A binder for immunity protein 51, from an actinomycete polymorphic toxin system, has to cope with a chemically mixed site. Valine, isoleucine and methionine side chains lie among serines, glycine-rich loops and two acidic residues, and covering nonpolar surface here means taking water away from polar groups that then need other partners.

The target sequence is: MVTEADFAAFTAVSLVQGSTSNSVIFSPGGSTDRHTLGVFAEAGLEGGGYDWQGAVHALALDRDEDLPNRFRFDSEAGMFCAYGTDLAALHAVAGLVEELIADEALLRASLVKAGEKDLLD

The starting nanobody is: QVQLVESGGGLVQAGGSLRLSCGASGTIFNIIYMGWYRQASGKQRELVASIVNNGKTDYADSVKGRFTISRDNAKNTVYLQMNSLKPEDTAVYYCKAFYHDDGSIGSYWGQGTQVTVSS

The predicted pose of the binder on its target:
Amino acid sequence: MVTEADFAAFTAVSLVQGSTSNSVIFSPGGSTDRHTLGVFAEAGLEGGGYDWQGAVHALALDRDEDLPNRFRFDSEAGMFCAYGTDLAALHAVAGLVEELIADEALLRASLVKAGEKDLLD
Amino acid sequence: QVQLVESGGGLVQAGGSLRLSCGASGTIFNIIYMGWYRQASGKQRELVASIVNNGKTDYADSVKGRFTISRDNAKNTVYLQMNSLKPEDTAVYYCKAFYHDDGSIGSYWGQGTQVTVSS
Repeated sequence: MVTEADFAAFTAVSLVQGSTSNSVIFSPGGSTDRHTLGVFAEAGLEGGGYDWQGAVHALALDRDEDLPNRFRFDSEAGMFCAYGTDLAALHAVAGLVEELIADEALLRASLVKAGEKDLLD
Repeated sequence: QVQLVESGGGLVQAGGSLRLSCGASGTIFNIIYMGWYRQASGKQRELVASIVNNGKTDYADSVKGRFTISRDNAKNTVYLQMNSLKPEDTAVYYCKAFYHDDGSIGSYWGQGTQVTVSS
């Protein structure tokens, strides 16, 4: 069973508690992910929260088509956000963000897929 | 409705210290992230320091060991203690807050406060 403690190892992503659900948040442009801005720029994107949402959404569908049904996105220009009550789903989402930060080729491929699936904007 | 107000900026000689404050006005629920960003003339805005409500912090490499972010949850106020200031720290410093609870979302910026470090 996934617990809040299982999120402690993530570097860029944080789990935070809300009133009735939990949120996975990530503020793009910090020290952990600044190296990815060039990848977004190649795609004509600023690399904000909506752009990260699109990349994560596309990767999630490739990995587990049901995963996006187990949480909700609620991103904005300056913040990636996924929320829900299923900690295992949120942990998987957090992991996808961390993979995309660590692997620019994967991020590039996921942005192409996000564009093809109309998940950007 | 949340408004962020920065204070504490000004002119200081290299090696000096400043303490920035950012207070949130209004009724505030679930501010889950607060941070300081800066923008030098002709440059892009960059993260300086951030704090999540679980205590996790992040710092730009250029300020590690010199700047400290802290938060007073009771006052919904974030602070940036800036020590050993350098001319390169000259910029407008902006406060940011992010609020989210069950589909109710807000991202707020302050108007900025100028920090000028003279050599």

Nothing has been assayed: all structures and effects on binding are a model's predictions. Numbering runs sequentially along each chain, without an antibody scheme. Each mutant is made from, and compared with, the best design so far, called the template. Changed residues are always the binder's, and the partners they touch are the target's.

The first mutant changes asparagine 54 to aspartate, histidine 100 to phenylalanine and serine 104 to histidine. In CDR2, Asn54 grazes Ser14 and Leu15; in CDR3, His100 hydrogen-bonds to Ser23 and Asp74 beside Cys81 and Tyr83, while Ser104 brushes Asp74. Predicted affinity rises, and this becomes the template. Asp54 bonds to Ser14, Phe100 rests against Gly18, Ser23 and Tyr83, and His104 stays peripheral. The new bond or the nonpolar ring could be responsible.

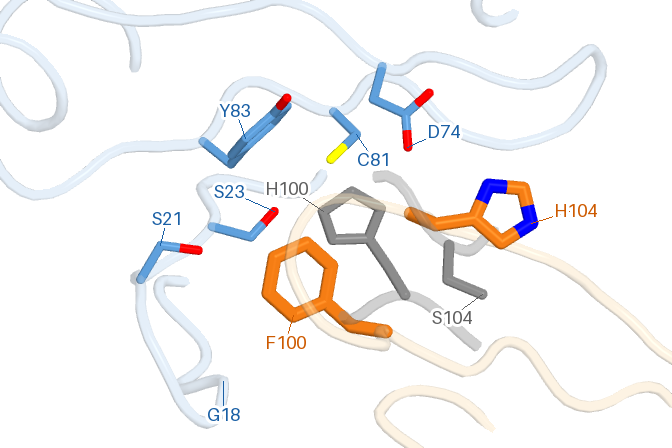
Histidine 100 to phenylalanine and serine 104 to histidine near target Ser23, Asp74 and Tyr83, with old side chains gray, new ones orange and target residues blue. Each close-up shows one of several predicted models, with close polar atoms joined by dashes; the text follows the consensus of the predictions, so the two can differ.

In CDR2, aspartate 58 to asparagine alters a residue that sits against Gly30 and bonds to both the backbone and side chain of Ser31. This is a poorer predicted binder. The amide bonds to the backbones of Ser27 and Ser31 but loses the Ser31 hydroxyl, which probably prefers a carboxylate.

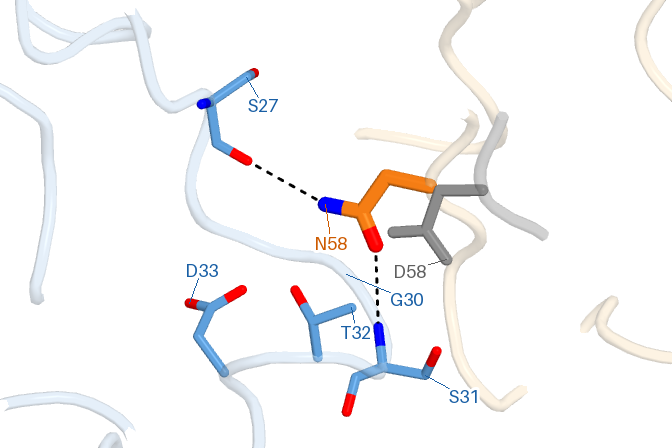
Aspartate 58 to asparagine beside target Ser27, Gly30 and Ser31.

Two CDR1 changes, asparagine 30 to leucine and isoleucine 32 to valine, accompany aspartate 58 to tyrosine. Asn30 bonds to the Gln17 backbone, Ile32 covers Val16 and Ile25, and Asp58 holds Ser31. Predicted affinity falls sharply. No reliable pose emerges, so contacts cannot tell us why.

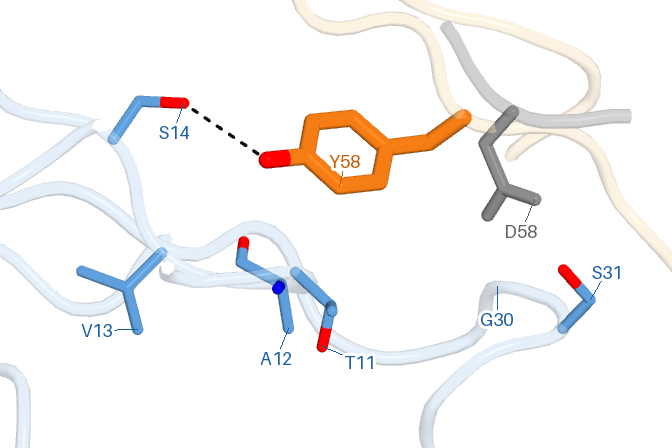
Aspartate 58 to tyrosine, with target Ser14, Gly30 and Ser31.

Isoleucine 32 to valine returns with aspartate 58 to isoleucine and glycine 103 to lysine. The first two positions meet Val16, Ile25 and the Ser31 loop; Gly103, in CDR3, skims Ser21, Asp74 and Tyr83. Predicted affinity falls. Lys103 reaches Tyr83, but Val32 loses Ile25 and Ile58 makes no hydrogen bonds, losses that plausibly outweigh the gain.

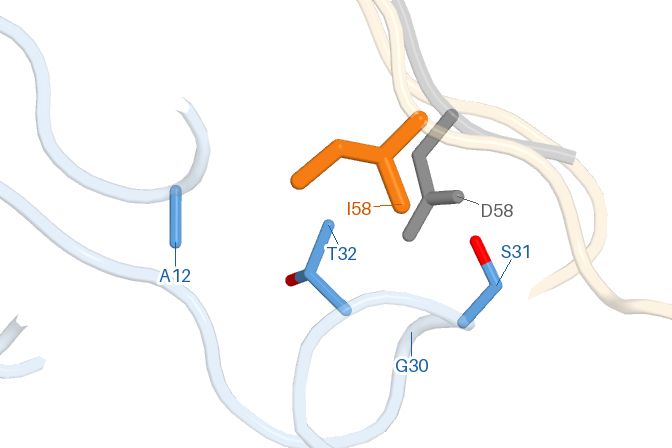
Aspartate 58 to isoleucine near target Gly30, Ser31 and Thr32.

Within CDR3, the next mutant takes lysine 96 to arginine, aspartate 102 to histidine and glycine 103 to asparagine. Only Asp102 has a firm contact beforehand, a hydrogen bond to Thr20. The result is a poorer predicted binder. Arg96 hardly reaches the target and His102 lets go; new bonds from Asn103 to Thr20 and Ser21 apparently do not compensate.

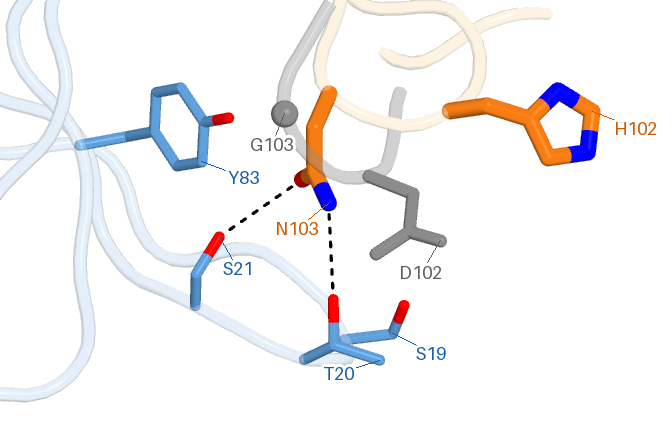
Glycine 103 to asparagine and aspartate 102 to histidine by target Thr20 and Ser21.

Another combines aspartate 54 to arginine, aspartate 102 to asparagine and isoleucine 105 to histidine. The aspartates bond to Ser14 and Thr20; Ile105, in CDR3, lies on Met79 and Cys81, its backbone bonded to Asp74. Predicted affinity falls steeply. That happens although Arg54 forms a salt bridge with Glu4 and His105 bonds to Ser23 and Asp74. Asn102 loses Thr20 and His105 leaves Met79, either of which may matter more.

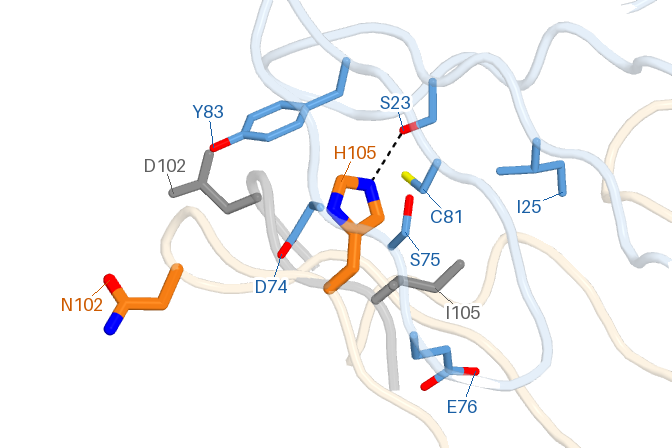
Isoleucine 105 to histidine and aspartate 102 to asparagine, with target Ser23, Asp74 and Cys81.

Aspartate 102 to glutamine changes only the partner of Thr20. It gives a far poorer predicted binder. Gln102 finds no lasting contact. One lost bond seems a thin explanation for so large an effect, and the aspartate's charge or influence on loop shape may also count.

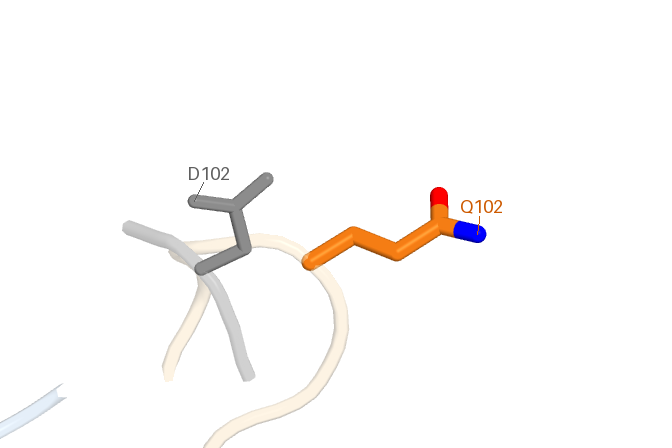
Aspartate 102 to glutamine, with the old binder superposed on the new pose and no target residue near enough to draw.

Next come asparagine 30 to glycine, tyrosine 59 to methionine and glycine 103 to serine. Asn30 bonds to the Gln17 backbone, Tyr59 in CDR2 grazes Ser31, and Gly103 lies near Tyr83. Predicted affinity is about unchanged, and the template stays. Gly30 and Met59 disengage while Ser103 settles against Tyr83 and the binder's Asp102 gains bonds to target backbone, so gains and losses may cancel.

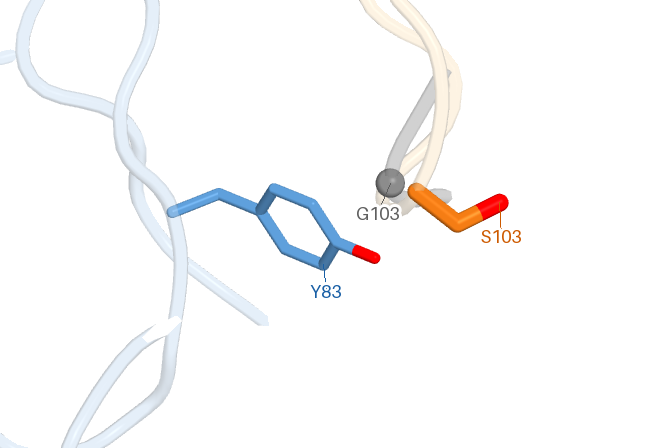
Glycine 103 to serine beside target Tyr83.

Phenylalanine 98 to tyrosine adds a hydroxyl to a CDR3 ring resting on Gly78 and Met79. This mutant is a better predicted binder and becomes the template. The ring keeps both contacts, adds Glu76 and hydrogen-bonds to the Gly78 backbone. The likely benefit is satisfying an exposed backbone group without sacrificing packing.

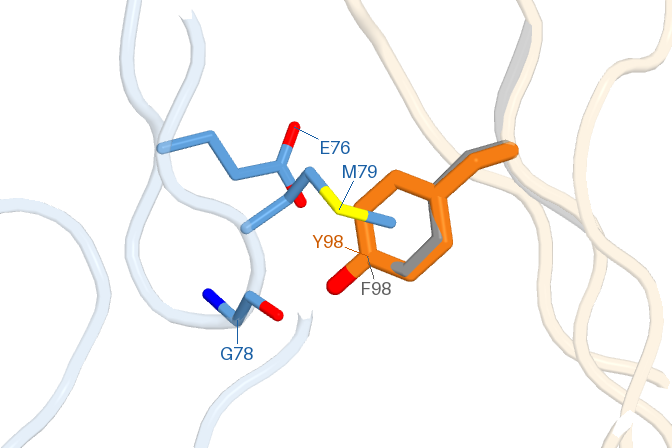
Phenylalanine 98 to tyrosine against target Glu76, Gly78 and Met79.

Isoleucine 32 to phenylalanine enlarges a side chain that now touches just Val16. Predicted affinity holds roughly level, so the change is not kept. The ring spans Val16, Ile25 and Met79, but the broader contact alone brings no evident advantage.

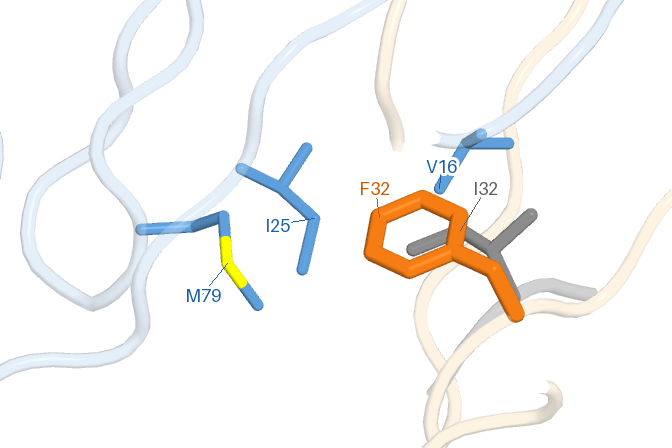
Isoleucine 32 to phenylalanine over target Val16, Ile25 and Met79.

Aspartate 54 to glycine is tried with aspartate 102 to asparagine and histidine 104 to arginine. Asp54 bonds to Ser14, whereas Asp102 and His104 only brush Thr20 and Asp74 in this template. Predicted affinity falls a long way. The binder cannot be placed with confidence, leaving the cause open, though earlier replacements of Asp102 also fare badly.

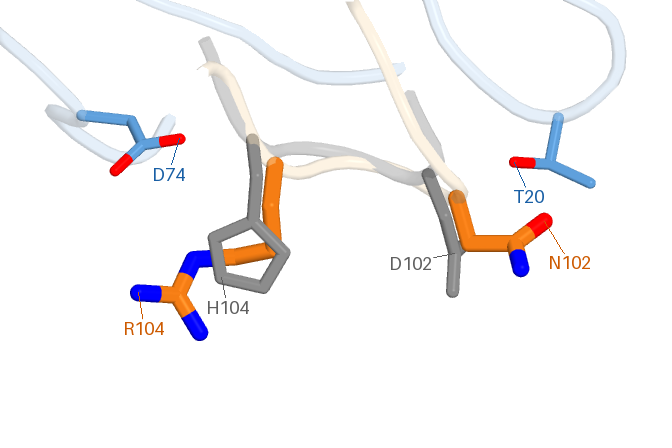
Aspartate 102 to asparagine and histidine 104 to arginine, with target Thr20 and Asp74.

The following mutant takes aspartate 54 to leucine, phenylalanine 100 to glutamine and aspartate 102 to leucine. The aspartates meet Ser14 and Thr20 as before, and Phe100 contacts Gly18, Asn22, Ser23 and Tyr83. It is a poorer predicted binder. Leu54 trades its bond for packing along Leu15 to Gln17, Leu102 is unengaged, and Gln100 bonds to Ser23 and Asp74 as the original histidine does. Those bonds seem insufficient to cover the combined losses.

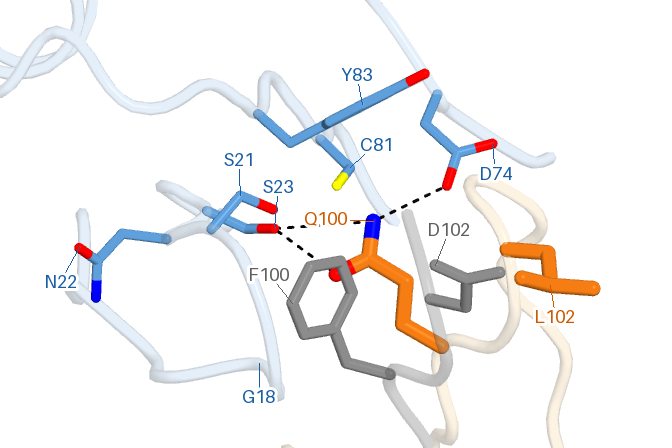
Phenylalanine 100 to glutamine and aspartate 102 to leucine near target Ser23, Asp74 and Tyr83.

Lysine 56 to serine, aspartate 58 to serine and serine 107 to phenylalanine involve two loops. In CDR2, Lys56 leans on Thr11 and Asp58 holds Ser31; in CDR3, Ser107 bonds to Glu76. The fall in predicted affinity is large. There is no dependable pose, perhaps because both loops lose their original polar contacts at once.

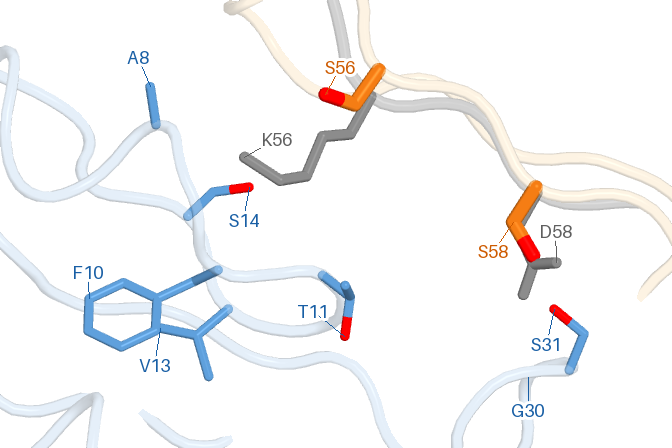
Lysine 56 to serine and aspartate 58 to serine, superposed on the template's pose near target Thr11, Gly30 and Ser31.

Phenylalanine 100 to isoleucine replaces the ring lying on Gly18, Asn22, Ser23 and Tyr83. Predicted affinity scarcely moves, and the template is retained. Ile100 finds Val16 instead, and the binder's His104 gains a bond to Asp74. Aromaticity therefore looks dispensable here.

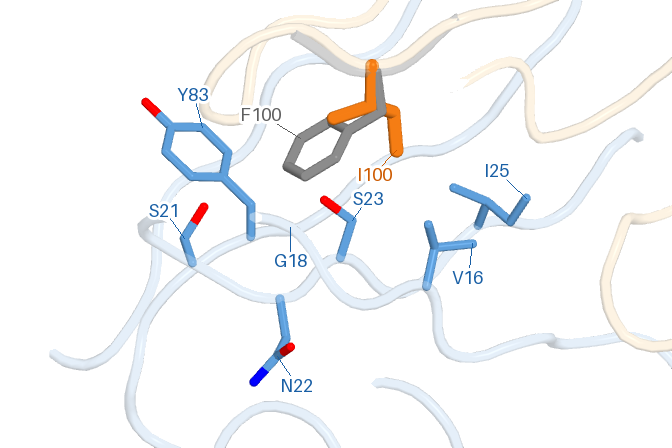
Phenylalanine 100 to isoleucine among target Val16, Gly18, Ser23 and Tyr83.

Isoleucine 32 to phenylalanine reappears with asparagine 53 to isoleucine and isoleucine 105 to leucine. Ile32 touches Val16, which Asn53 in CDR2 only skims; Ile105 covers Asp74, Met79 and Cys81. Predicted affinity rises, and all three changes enter the template. Phe32 again spans Val16, Ile25 and Met79, Ile53 remains marginal, and Leu105 exchanges Cys81 for Ser75 and Glu76 while keeping its backbone bond to Asp74. Since Phe32 alone is neutral, the gain presumably needs at least one companion change.

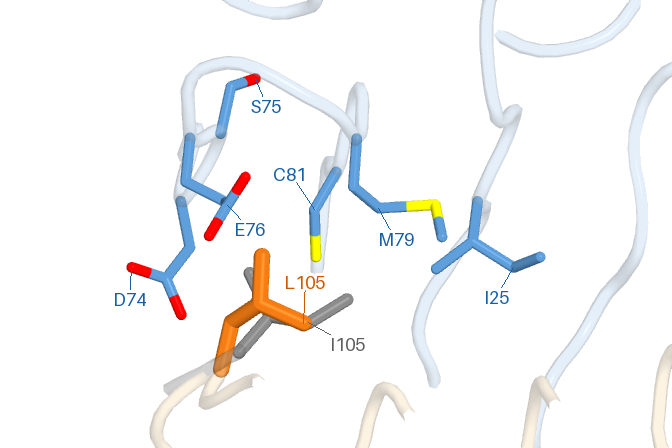
Isoleucine 105 to leucine beside target Asp74, Ser75, Glu76 and Met79.

Then come phenylalanine 32 to tyrosine, tyrosine 98 to leucine and serine 107 to lysine. Phe32 covers Val16, Ile25 and Met79, Tyr98 bonds to Glu76 and the Gly78 backbone, and Ser107 also bonds to Glu76. This is a much poorer predicted binder. Its placement is uncertain, so blaming the loss of both Glu76 partners is conjecture.

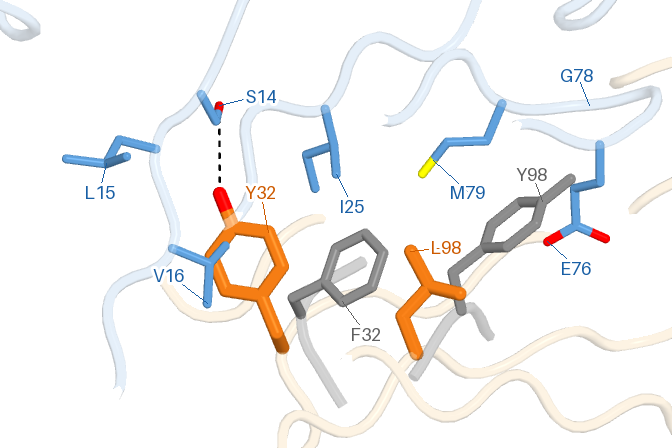
Tyrosine 98 to leucine and phenylalanine 32 to tyrosine, with target Val16, Glu76, Gly78 and Met79.

Phenylalanine 32 to glutamate is combined with aspartate 54 to tyrosine and phenylalanine 100 to isoleucine. Phe32 occupies its nonpolar patch, Asp54 bonds to Ser14, and Phe100 now lies on Val16, Ser23 and Cys81. Predicted affinity falls heavily. Glu32 keeps only Val16, Tyr54 has no stable partner and Ile100 loses Cys81. With Ile100 tolerated earlier, the likelier culprits are a charge on nonpolar surface and the missing Ser14 bond.

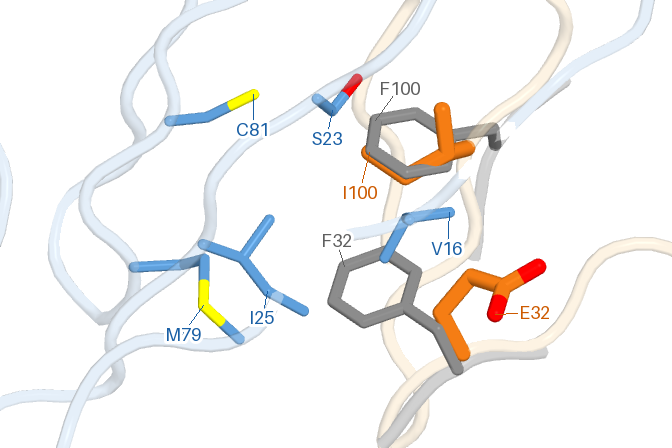
Phenylalanine 100 to isoleucine and phenylalanine 32 to glutamate near target Val16, Ile25 and Met79.

Tyrosine 33 to phenylalanine, in CDR1, joins aspartate 58 to asparagine and leucine 105 to proline. Tyr33 rests on Ser27 and Met79, Asp58 holds Ser31, and Leu105 contacts Asp74 through Glu76 and Met79. A far poorer predicted binder results. Phe33 keeps its packing, but Asn58 again loses the Ser31 hydroxyl, and proline, lacking an amide hydrogen, cannot make the backbone bond to Asp74. The binder's Tyr98 also leaves Gly78, and these losses probably add up.

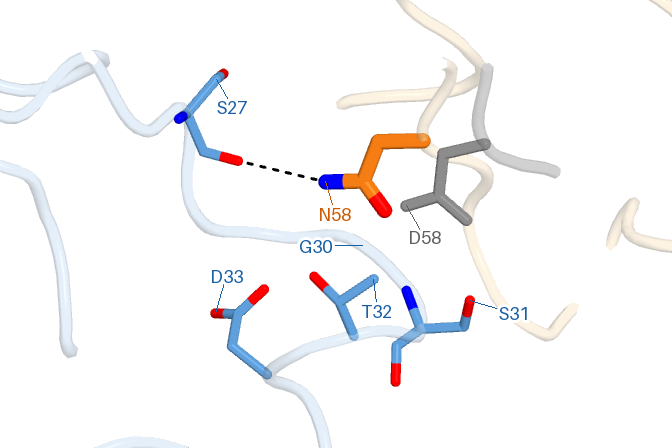
Aspartate 58 to asparagine alongside target Ser27, Gly30 and Ser31.

The best design overall carries Phe32, Ile53, Asp54, Tyr98, Phe100, His104 and Leu105. It is a far better predicted binder than the start, with a confidently modelled interface.

Its sequence is: QVQLVESGGGLVQAGGSLRLSCGASGTIFNIFYMGWYRQASGKQRELVASIVIDGKTDYADSVKGRFTISRDNAKNTVYLQMNSLKPEDTAVYYCKAYYFDDGHLGSYWGQGTQVTVSS

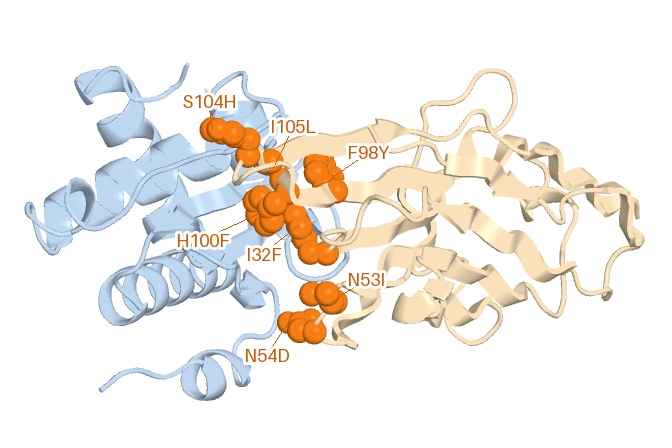
The final complex, with the target pale blue, the binder pale orange and side chains that differ from the start as orange spheres.

The predictions favor nonpolar packing surrounded by well-placed hydrogen bonds. Binder positions 32, 33, 100 and 105 cover the target's Val16, Ile25, Met79 and Cys81, with isoleucine or phenylalanine at 32 and 100, tyrosine at 33, and at 105 a leucine whose backbone can bond to Asp74. Single changes give the clearest support to the binder's Tyr98, reaching the Gly78 backbone, Asp58, holding Ser31, and Asp102, despite its lack of a firm final contact. Less directly supported are Asp54 against target Ser14, Lys56 against Phe10 and Thr11, and Ser107 against Glu76.

The predictions argue against replacing the aspartates at 58 and 102, even with similar amides. On the weaker evidence of combined changes, they also disfavor a charge at 32, proline at 105 and bulky residues at 107. Extra contacts alone do not reliably raise predicted affinity, especially when they come at the expense of these polar residues.